Q: The target is a DUF2188 domain-containing protein from Rhodanobacteraceae: MVVYTLKQADDGQWSICRLGMPLFTQMQLSPAIKLAREVARDEHHRNGQPTSVEMRGLGSLMRLAHFDRAAGTTAA

The starting binder is an antibody Fv: VH: EVQLVESGGGLVQPGGSLRLSCAASGFTSSNYAMSWVRQAPGKGLEWVATILQPLGVTYYLDSVKGRFTISRDSSKNTLYLQMNSLRAEDTAVYYCAPRHNLAFAYWGQGTLVTVSS VL: DIQMTQSPSSLSASVGDRVTITCKASQNIDDYLAWYQQKPGKAPKTLIYLASSLHTGVPSRFSGSGSGTDFTLTISSLQPEDFATYFCLQTDGYPYTFGQGTKVEIK

Predicted starting complex, target first:
Amino acid sequence: MVVYTLKQADDGQWSICRLGMPLFTQMQLSPAIKLAREVARDEHHRNGQPTSVEMRGLGSLMRLAHFDRAAGTTAA
Amino acid sequence: EVQLVESGGGLVQPGGSLRLSCAASGFTSSNYAMSWVRQAPGKGLEWVATILQPLGVTYYLDSVKGRFTISRDSSKNTLYLQMNSLRAEDTAVYYCAPRHNLAFAYWGQGTLVTVSS
Amino acid sequence: DIQMTQSPSSLSASVGDRVTITCKASQNIDDYLAWYQQKPGKAPKTLIYLASSLHTGVPSRFSGSGSGTDFTLTISSLQPEDFATYFCLQTDGYPYTFGQGTKVEIK
């Protein structure tokens, strides 16, 4: 499963990371969530791999989206 | 300093082809969704295409889908728009516009494409 | 497609006037709206993103407000360099769509 992670930098801006690698940086939270869901969905459609979008909270991860089937569930 | 330089515009007959280029510097283009936006003379702005880097996912305006191909060369930090089967309605200034935070953050000066018999 | 309707299509104003331009979306687009300024023969310039956030280097006399379907660009005290055409843009969904533009002219 491919996981996209939203991480907040020290300056308060957000990054979208795929497998620990930052792809998009210096973003506001709402656009970052929207873009992460977009790229996760498109990766799933292209290669069939399950994908998810997660955000790091204090002591936990919050799943924001998950794609694993043609009729898959999108979380919000 | 962010710089975007479009090139490759010109006069072409209907049915012809052109390839537009946008040379980008002063930012890491892999951090932006790269886009083309056009403006017909005396008219408003129209989004044409977007590519999400580095994944290579593309989106197109319906009227150009199948005729235009957006692409990039990461080694040259250059965005392309291959335009085939050109029509008079494609006549416009074409801007290279990186998208950041769901807005076009920067704009090039544009390159003019004229499709005329 | 999401249709964006600007009002007015044009206006005449004097230096120092307060100018208000509105943009209405055909459906809820949350705050995924940007404002652009364009002078004749020039590329557009980014003013506002996310409905109300001022782009770097944009004078504080520009402000944006609204969410959902109704959005406003305000110029609190019009300056000579502000005579231009203004466009809104929605980025909630593809295809991204612009408003038709509002031309601000000197009175």
């Amino acid at each position: 499963m491919v996981v996209y992670t939203l991480k907040q930098a020290d300056d308060g801006q957000w990054s979208i990371c795929r497998l620990g690698m930052p792809l998009f940086t210096q973003m506001q939270l709402s656009p970052a969530i929207k873009l992460a869901r977009e790229v996760a969905r498109d990766e799933h459609h292209r290669n069939g791999q399950p994908t998810s979008v997660e955000m790091r909270g204090l002591g936990s991860l919050m799943r924001l989206a998950h794609f694993d089937r043609a009729a898959g569930t999108t979380a919000a | 300093e962010v710089q975007l330089v479009e090139s490759g515009g010109g006069l072409v007959q209907p049915g012809g082809s052109l390839r537009l280029s946008c040379a980008a510097s002063g930012f890491t283009s892999s951090n932006y969704a790269m886009s083309w936006v056009r403006q017909a003379p005396g008219k408003g702005l129209e989004w044409v295409a977007t590519i999400l880097q580095p994944l290579g996912v593309t989106y197109y305006l319906d009227s150009v889908k199948g005729r235009f191909t957006i692409s990039r060369d990461s080694s040259k930090n250059t965005l392309y728009l291959q335009m085939n089967s050109l029509r008079a309605e494609d006549t416009a200034v074409y801007y290279c516009a990186p998208r950041h935070n769901l807005a076009f953050a920067y704009w090039g000066q544009g390159t003019l494409v004229t499709v005329s018999s | 497609d999401i249709q964006m309707t600007q009002s007015p299509s044009s206006l005449s104003a004097s230096v120092g006037d307060r100018v208000t331009i509105t943009c209405k979306a055909s459906q809820n687009i949350d705050d995924y709206l940007a404002w652009y300024q364009q002078k004749p023969g020039k590329a557009p310039k980014t003013l506002i993103y996310l409905a109300s956030s001022l782009h770097t280097g944009v004078p504080s006399r520009f402000s944006g407000s609204g969410s959902g379907t109704d959005f406003t660009l305000t110029i609190s005290s019009l300056q000579p360099e502000d005579f231009a055409t203004y466009f809104c843009l929605q980025t909630d969904g593809y295809p991204y769509t612009f408003g038709q533009g509002t031309k601000v002219e000197i009175k």

Where do they meet?

A: Mainly along a target helix spanning S30 to R46, and the neighbouring stretch from L23 to Q28. Antibody residues carry H: or L: and are numbered sequentially along each chain; target residues have no prefix. Every structure and every gain, loss or tie here is computed, not measured.

Q: The first mutant changes N to Y at position H:101 and A to Y at H:103. What happens?

A: H:N101 packs against M27, Q28 and P31 and hydrogen-bonds to the Q28 backbone; H:A103 has no stable contact. The mutant underperforms in silico, with no reliable pose. Either ring might crowd CDR-H3.

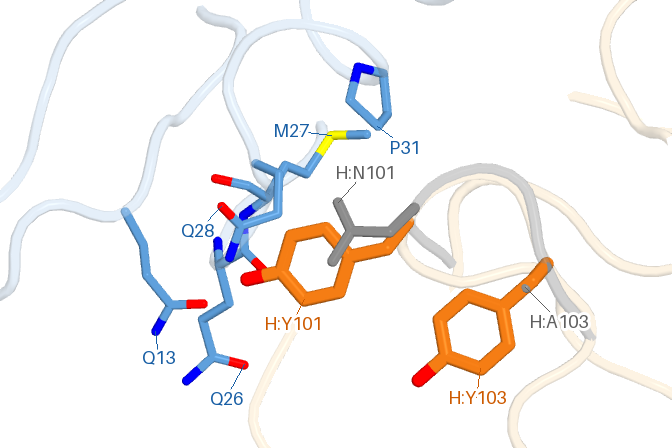
Tyrosines at H:101 and H:103 overlaid on the earlier pose near Q13, Q26 to Q28 and P31, with old side chains gray, new ones orange and target residues blue. Here and below, any dashes link polar atoms that lie close in one sampled model; a bond that most other predictions lack is treated as absent in the text.

Q: And Y to Q at L:94?

A: The tyrosine touches and hydrogen-bonds to E38. The result is about level. Glutamine makes no lasting contact and the H:R99 salt bridge to E38 disappears, but new contacts with L23, F24 and Q28 may compensate. The starting design stays.

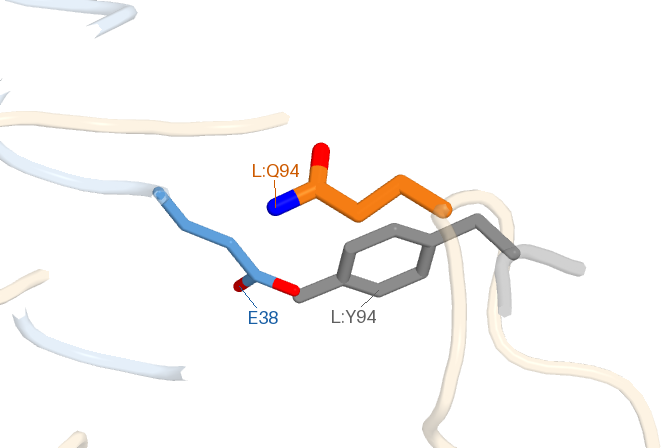
Y to Q at L:94, beside E38.

Q: What about T to F at L:91?

A: Threonine only grazes K34. The change is predicted to be neutral and is not kept. The ring also just brushes K34, apparently adding little, while the H:N31 hydrogen bond to T25 lapses.

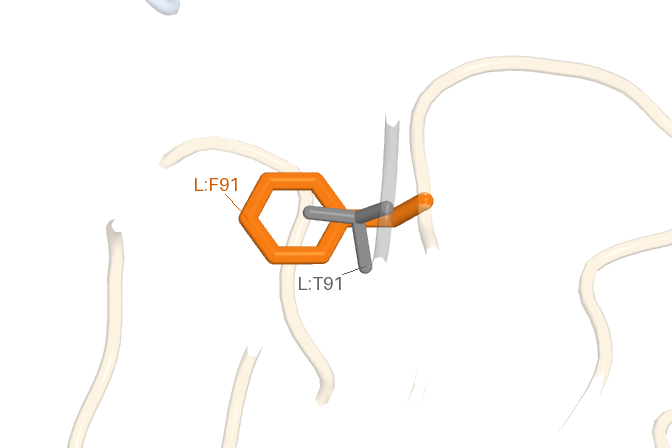
T to F at L:91, with no target residue near enough to draw.

Q: N to L at H:31?

A: This asparagine hydrogen-bonds to T25. Replacing it is expected to hurt, and the pose becomes uncertain. Leucine cannot make that bond, but the previous mutant loses it harmlessly, so the explanation is incomplete.

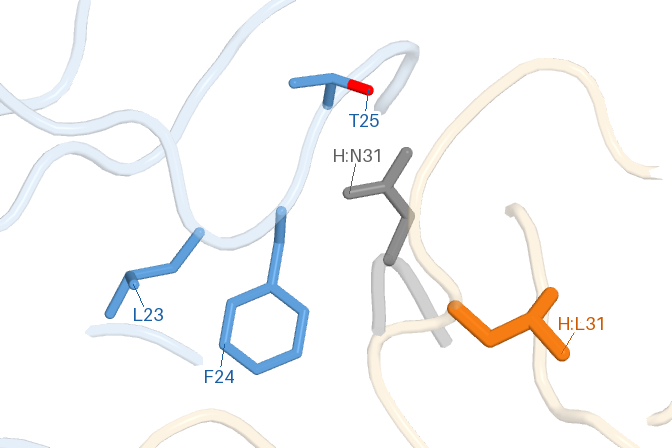
N to L at H:31, overlaid on the earlier pose near L23, F24 and T25.

Q: L to V at H:52, with H to L at H:100?

A: H:L52 rests against L35 and E38; H:H100 lies against Q26 and hydrogen-bonds to its backbone. The pair underperforms badly in silico, without a dependable pose. Shorter reach or lost polar bonding could be responsible.

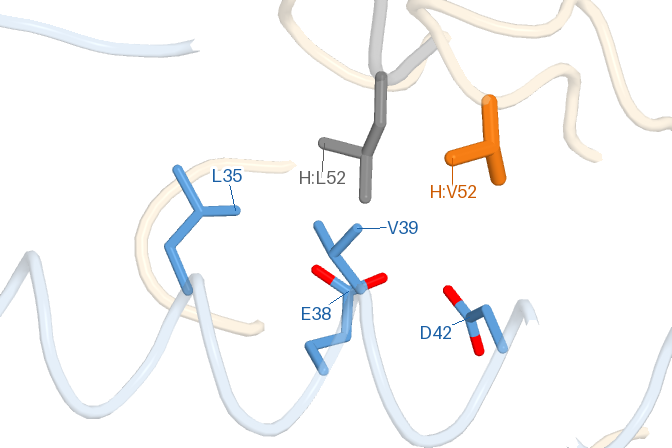
L to V at H:52, near L35, E38, V39 and D42.

Q: G to N at H:56, with V to T at H:57?

A: The glycine has no steady contact, and the valine leans on D42 and R46. This mutant outperforms in silico and becomes the running best. H:T57 hydrogen-bonds to D42 and R46, while H:N56 skims R46. A hydroxyl on a valine-sized residue plausibly suits these charged neighbours, though neither change is tested alone.

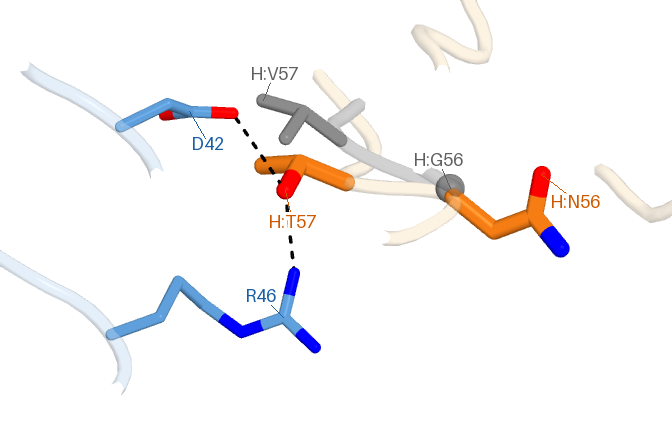
G to N at H:56 and V to T at H:57, beside D42 and R46.

Q: N to G at H:101, with L to Y at L:50?

A: Both original residues touch Q28 and P31, and the asparagine also bonds to the Q28 backbone. The changes are expected to hurt greatly, and no trustworthy pose emerges. Glycine removes a side chain while tyrosine adds bulk; either could spoil this patch.

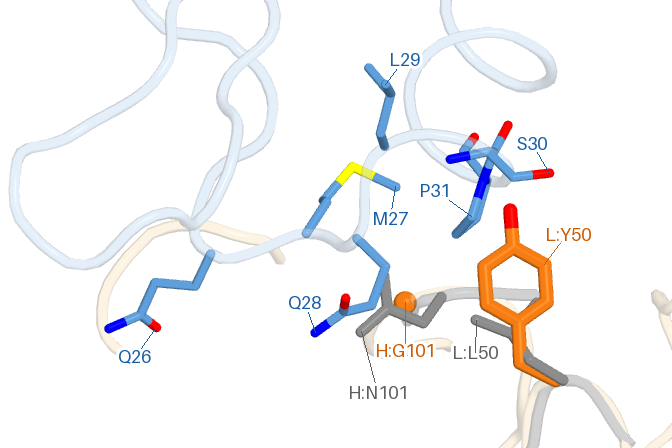
N to G at H:101 and L to Y at L:50, overlaid on the earlier pose near Q26 through P31.

Q: L to I at H:55, with D to F at L:92?

A: H:L55 lies against E43 and R46, its backbone bonding to R46. L:D92 holds K34 through a salt bridge and a backbone hydrogen bond. In silico, the mutant underperforms by a wide margin and its placement is unclear. Losing the charge opposite K34 is a likely cause, but isoleucine's branching may contribute.

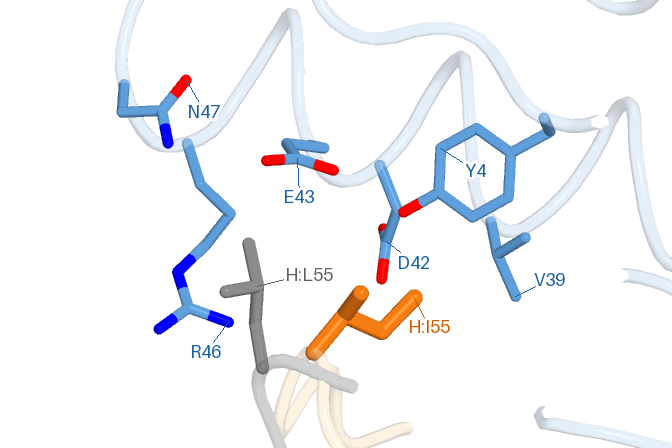
L to I at H:55, overlaid on the earlier pose near V39, D42, E43 and R46.

Q: Y to P at H:59, with Y to L at L:94?

A: These tyrosines hydrogen-bond to D42 and E38, respectively. Replacing both is expected to hurt severely, leaving no credible pose. Since L:94 tolerates glutamine, proline distorting the backbone is a suspect, although leucine beside an acid could also cost.

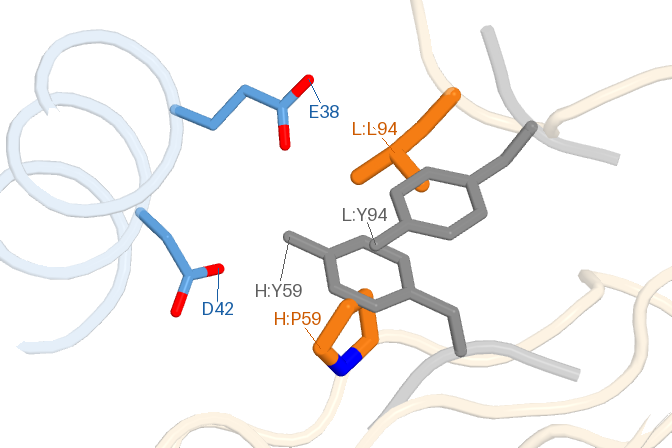
Y to P at H:59 and Y to L at L:94, near D42 and E38.

Q: T to D at H:57, with D to G at L:31?

A: The threonine bonds to D42 and R46; L:D31 hardly reaches S30. The prediction is a tie, so the running best stands. H:D57 forms a salt bridge with R46 but sits near the like-charged D42, and the effects may cancel. L:G31 has no steady contact.

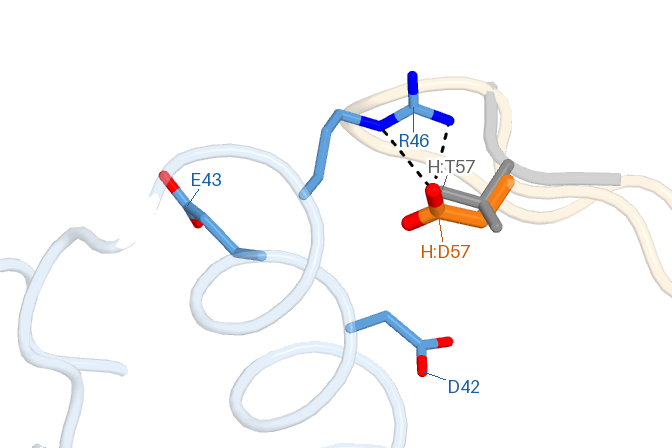
T to D at H:57, near D42, E43 and R46.

Q: L to W at H:52?

A: In the running best, this leucine sits against E38 and V39. Tryptophan underperforms heavily in silico and yields no reliable pose. Its double ring is probably too large for the space against the helix.

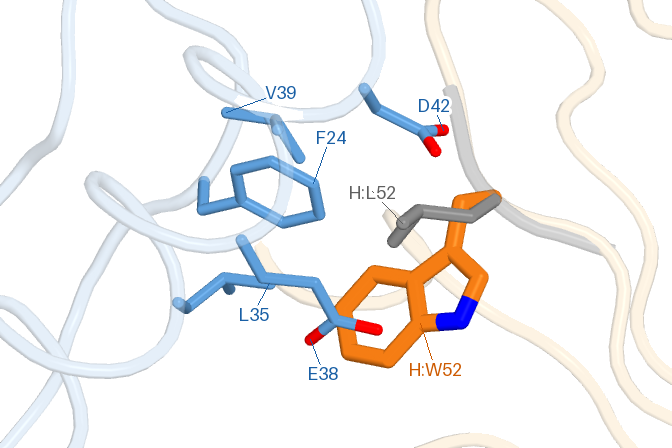
L to W at H:52, overlaid on the earlier pose near F24, L35, E38, V39 and D42.

Q: N to Y at H:101, this time alone?

A: The asparagine still nestles against M27, Q28 and P31, bonded to the Q28 backbone. The change is expected to hurt substantially, and the pose is unresolved. Tyrosine here is thus damaging by itself, suggesting a snug spot suited to a small polar side chain.

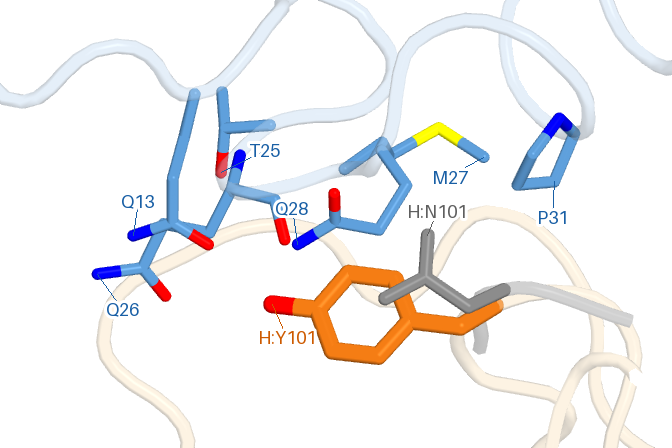
N to Y at H:101, overlaid on the earlier pose near Q13, T25 to Q28 and P31.

Q: R to H at H:99, with L to E at H:102?

A: H:R99 forms a salt bridge with E38, and H:L102 covers P31 and K34. The mutant strongly underperforms in silico, with no convincing pose. Together the changes remove a positive charge and add a negative one near E38, which may repel it.

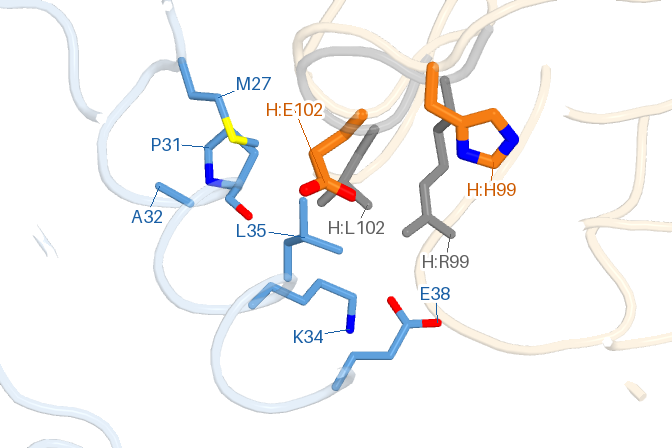
R to H at H:99 and L to E at H:102, overlaid on the earlier pose near P31, K34, L35 and E38.

Q: L to K at H:52?

A: Again the leucine starts against E38 and V39. Lysine is expected to hurt. It forms salt bridges with E38 and D42, but H:T57 and H:H100 lose packing, despite gains elsewhere. Those bridges may not repay the cost of burying a charge where leucine fits.

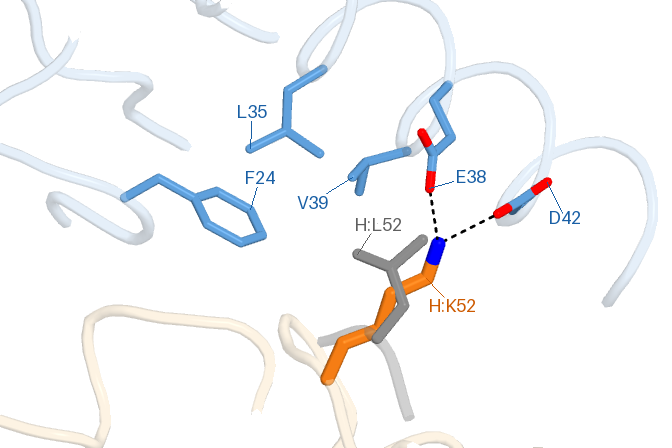
L to K at H:52, near F24, L35, E38, V39 and D42.

Q: L to Y at H:102?

A: The leucine contacts P31 and K34. Tyrosine outperforms it in silico and joins the running best. It keeps those contacts, reaches L35, and hydrogen-bonds to E38 and the backbone of K34 and L35. A ring tipped with a hydroxyl seems to suit this partly greasy, partly polar surface.

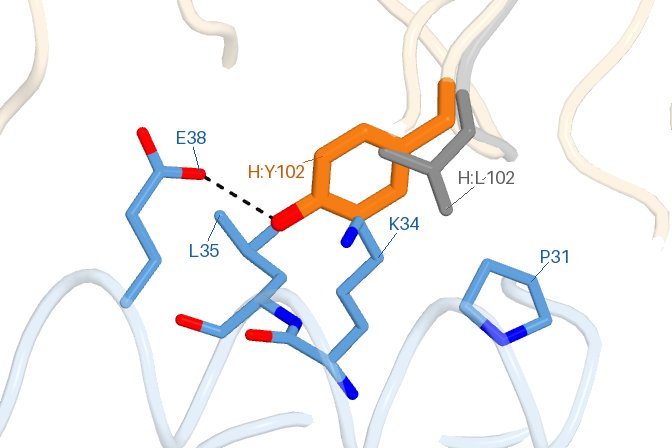
L to Y at H:102, beside P31, K34, L35 and E38.

Q: L to F at H:55, with Y to N at H:59?

A: H:L55 touches E43 and R46, while H:Y59 now only brushes E38 and D42. The pair is expected to help and is carried forward. H:F55 keeps leucine's contacts and adds V39, H:N59 has no stable contact, and H:L52 gains F24 and L35. Broader nonpolar packing is a plausible reason, but the credit cannot be divided.

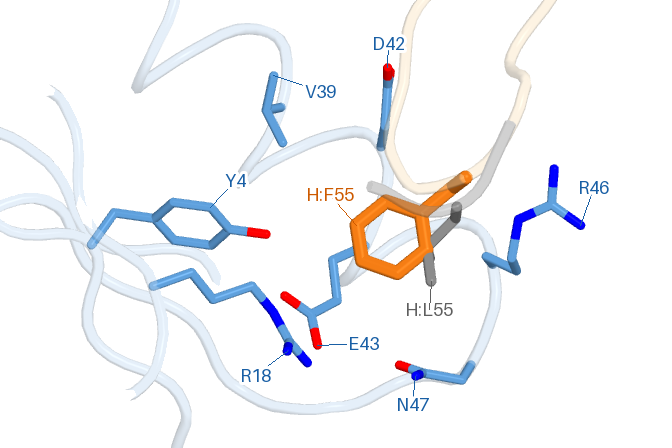
L to F at H:55, near Y4, R18, V39, D42, E43, R46 and N47.

Q: Which design comes out best overall?

A: That last mutant, carrying H:F55, H:N56, H:T57, H:N59 and H:Y102. It far outperforms the start in silico, with a confidently modelled interface.

Its sequence is: VH: EVQLVESGGGLVQPGGSLRLSCAASGFTSSNYAMSWVRQAPGKGLEWVATILQPFNTTNYLDSVKGRFTISRDSSKNTLYLQMNSLRAEDTAVYYCAPRHNYAFAYWGQGTLVTVSS VL: DIQMTQSPSSLSASVGDRVTITCKASQNIDDYLAWYQQKPGKAPKTLIYLASSLHTGVPSRFSGSGSGTDFTLTISSLQPEDFATYFCLQTDGYPYTFGQGTKVEIK

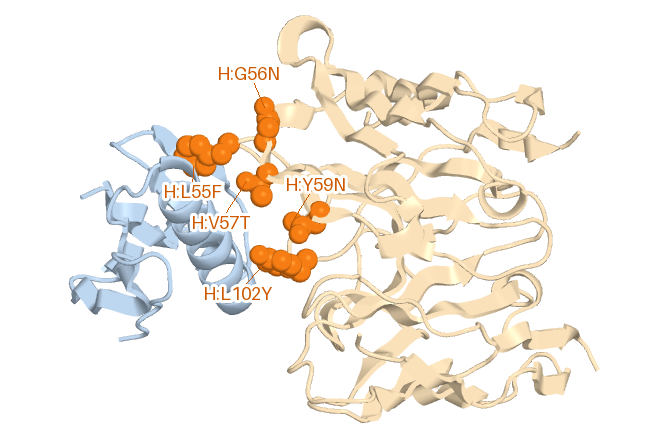
The final complex, with the target pale blue, the binder pale orange and side chains that differ from the start as orange spheres.

Q: What does this target want from a binder?

A: The predictions favor a medium nonpolar residue, leucine, at H:52 against F24, L35, E38 and V39; small polar asparagine at H:101 by Q28; and tyrosine at H:102, combining packing with hydrogen bonds along the helix. With support only from paired changes, they favor an aromatic at H:55 over V39, E43 and R46, and a small hydroxyl at H:57 beside D42.

The best model also keeps H:R99 opposite E38, L:D92 opposite K34, H:H100 at Q26, and L:Y32 and L:L50 around P31. The predictions argue against tryptophan or lysine at H:52, tyrosine at H:101 and leucine at H:31, and against assuming that an added salt bridge makes a better design.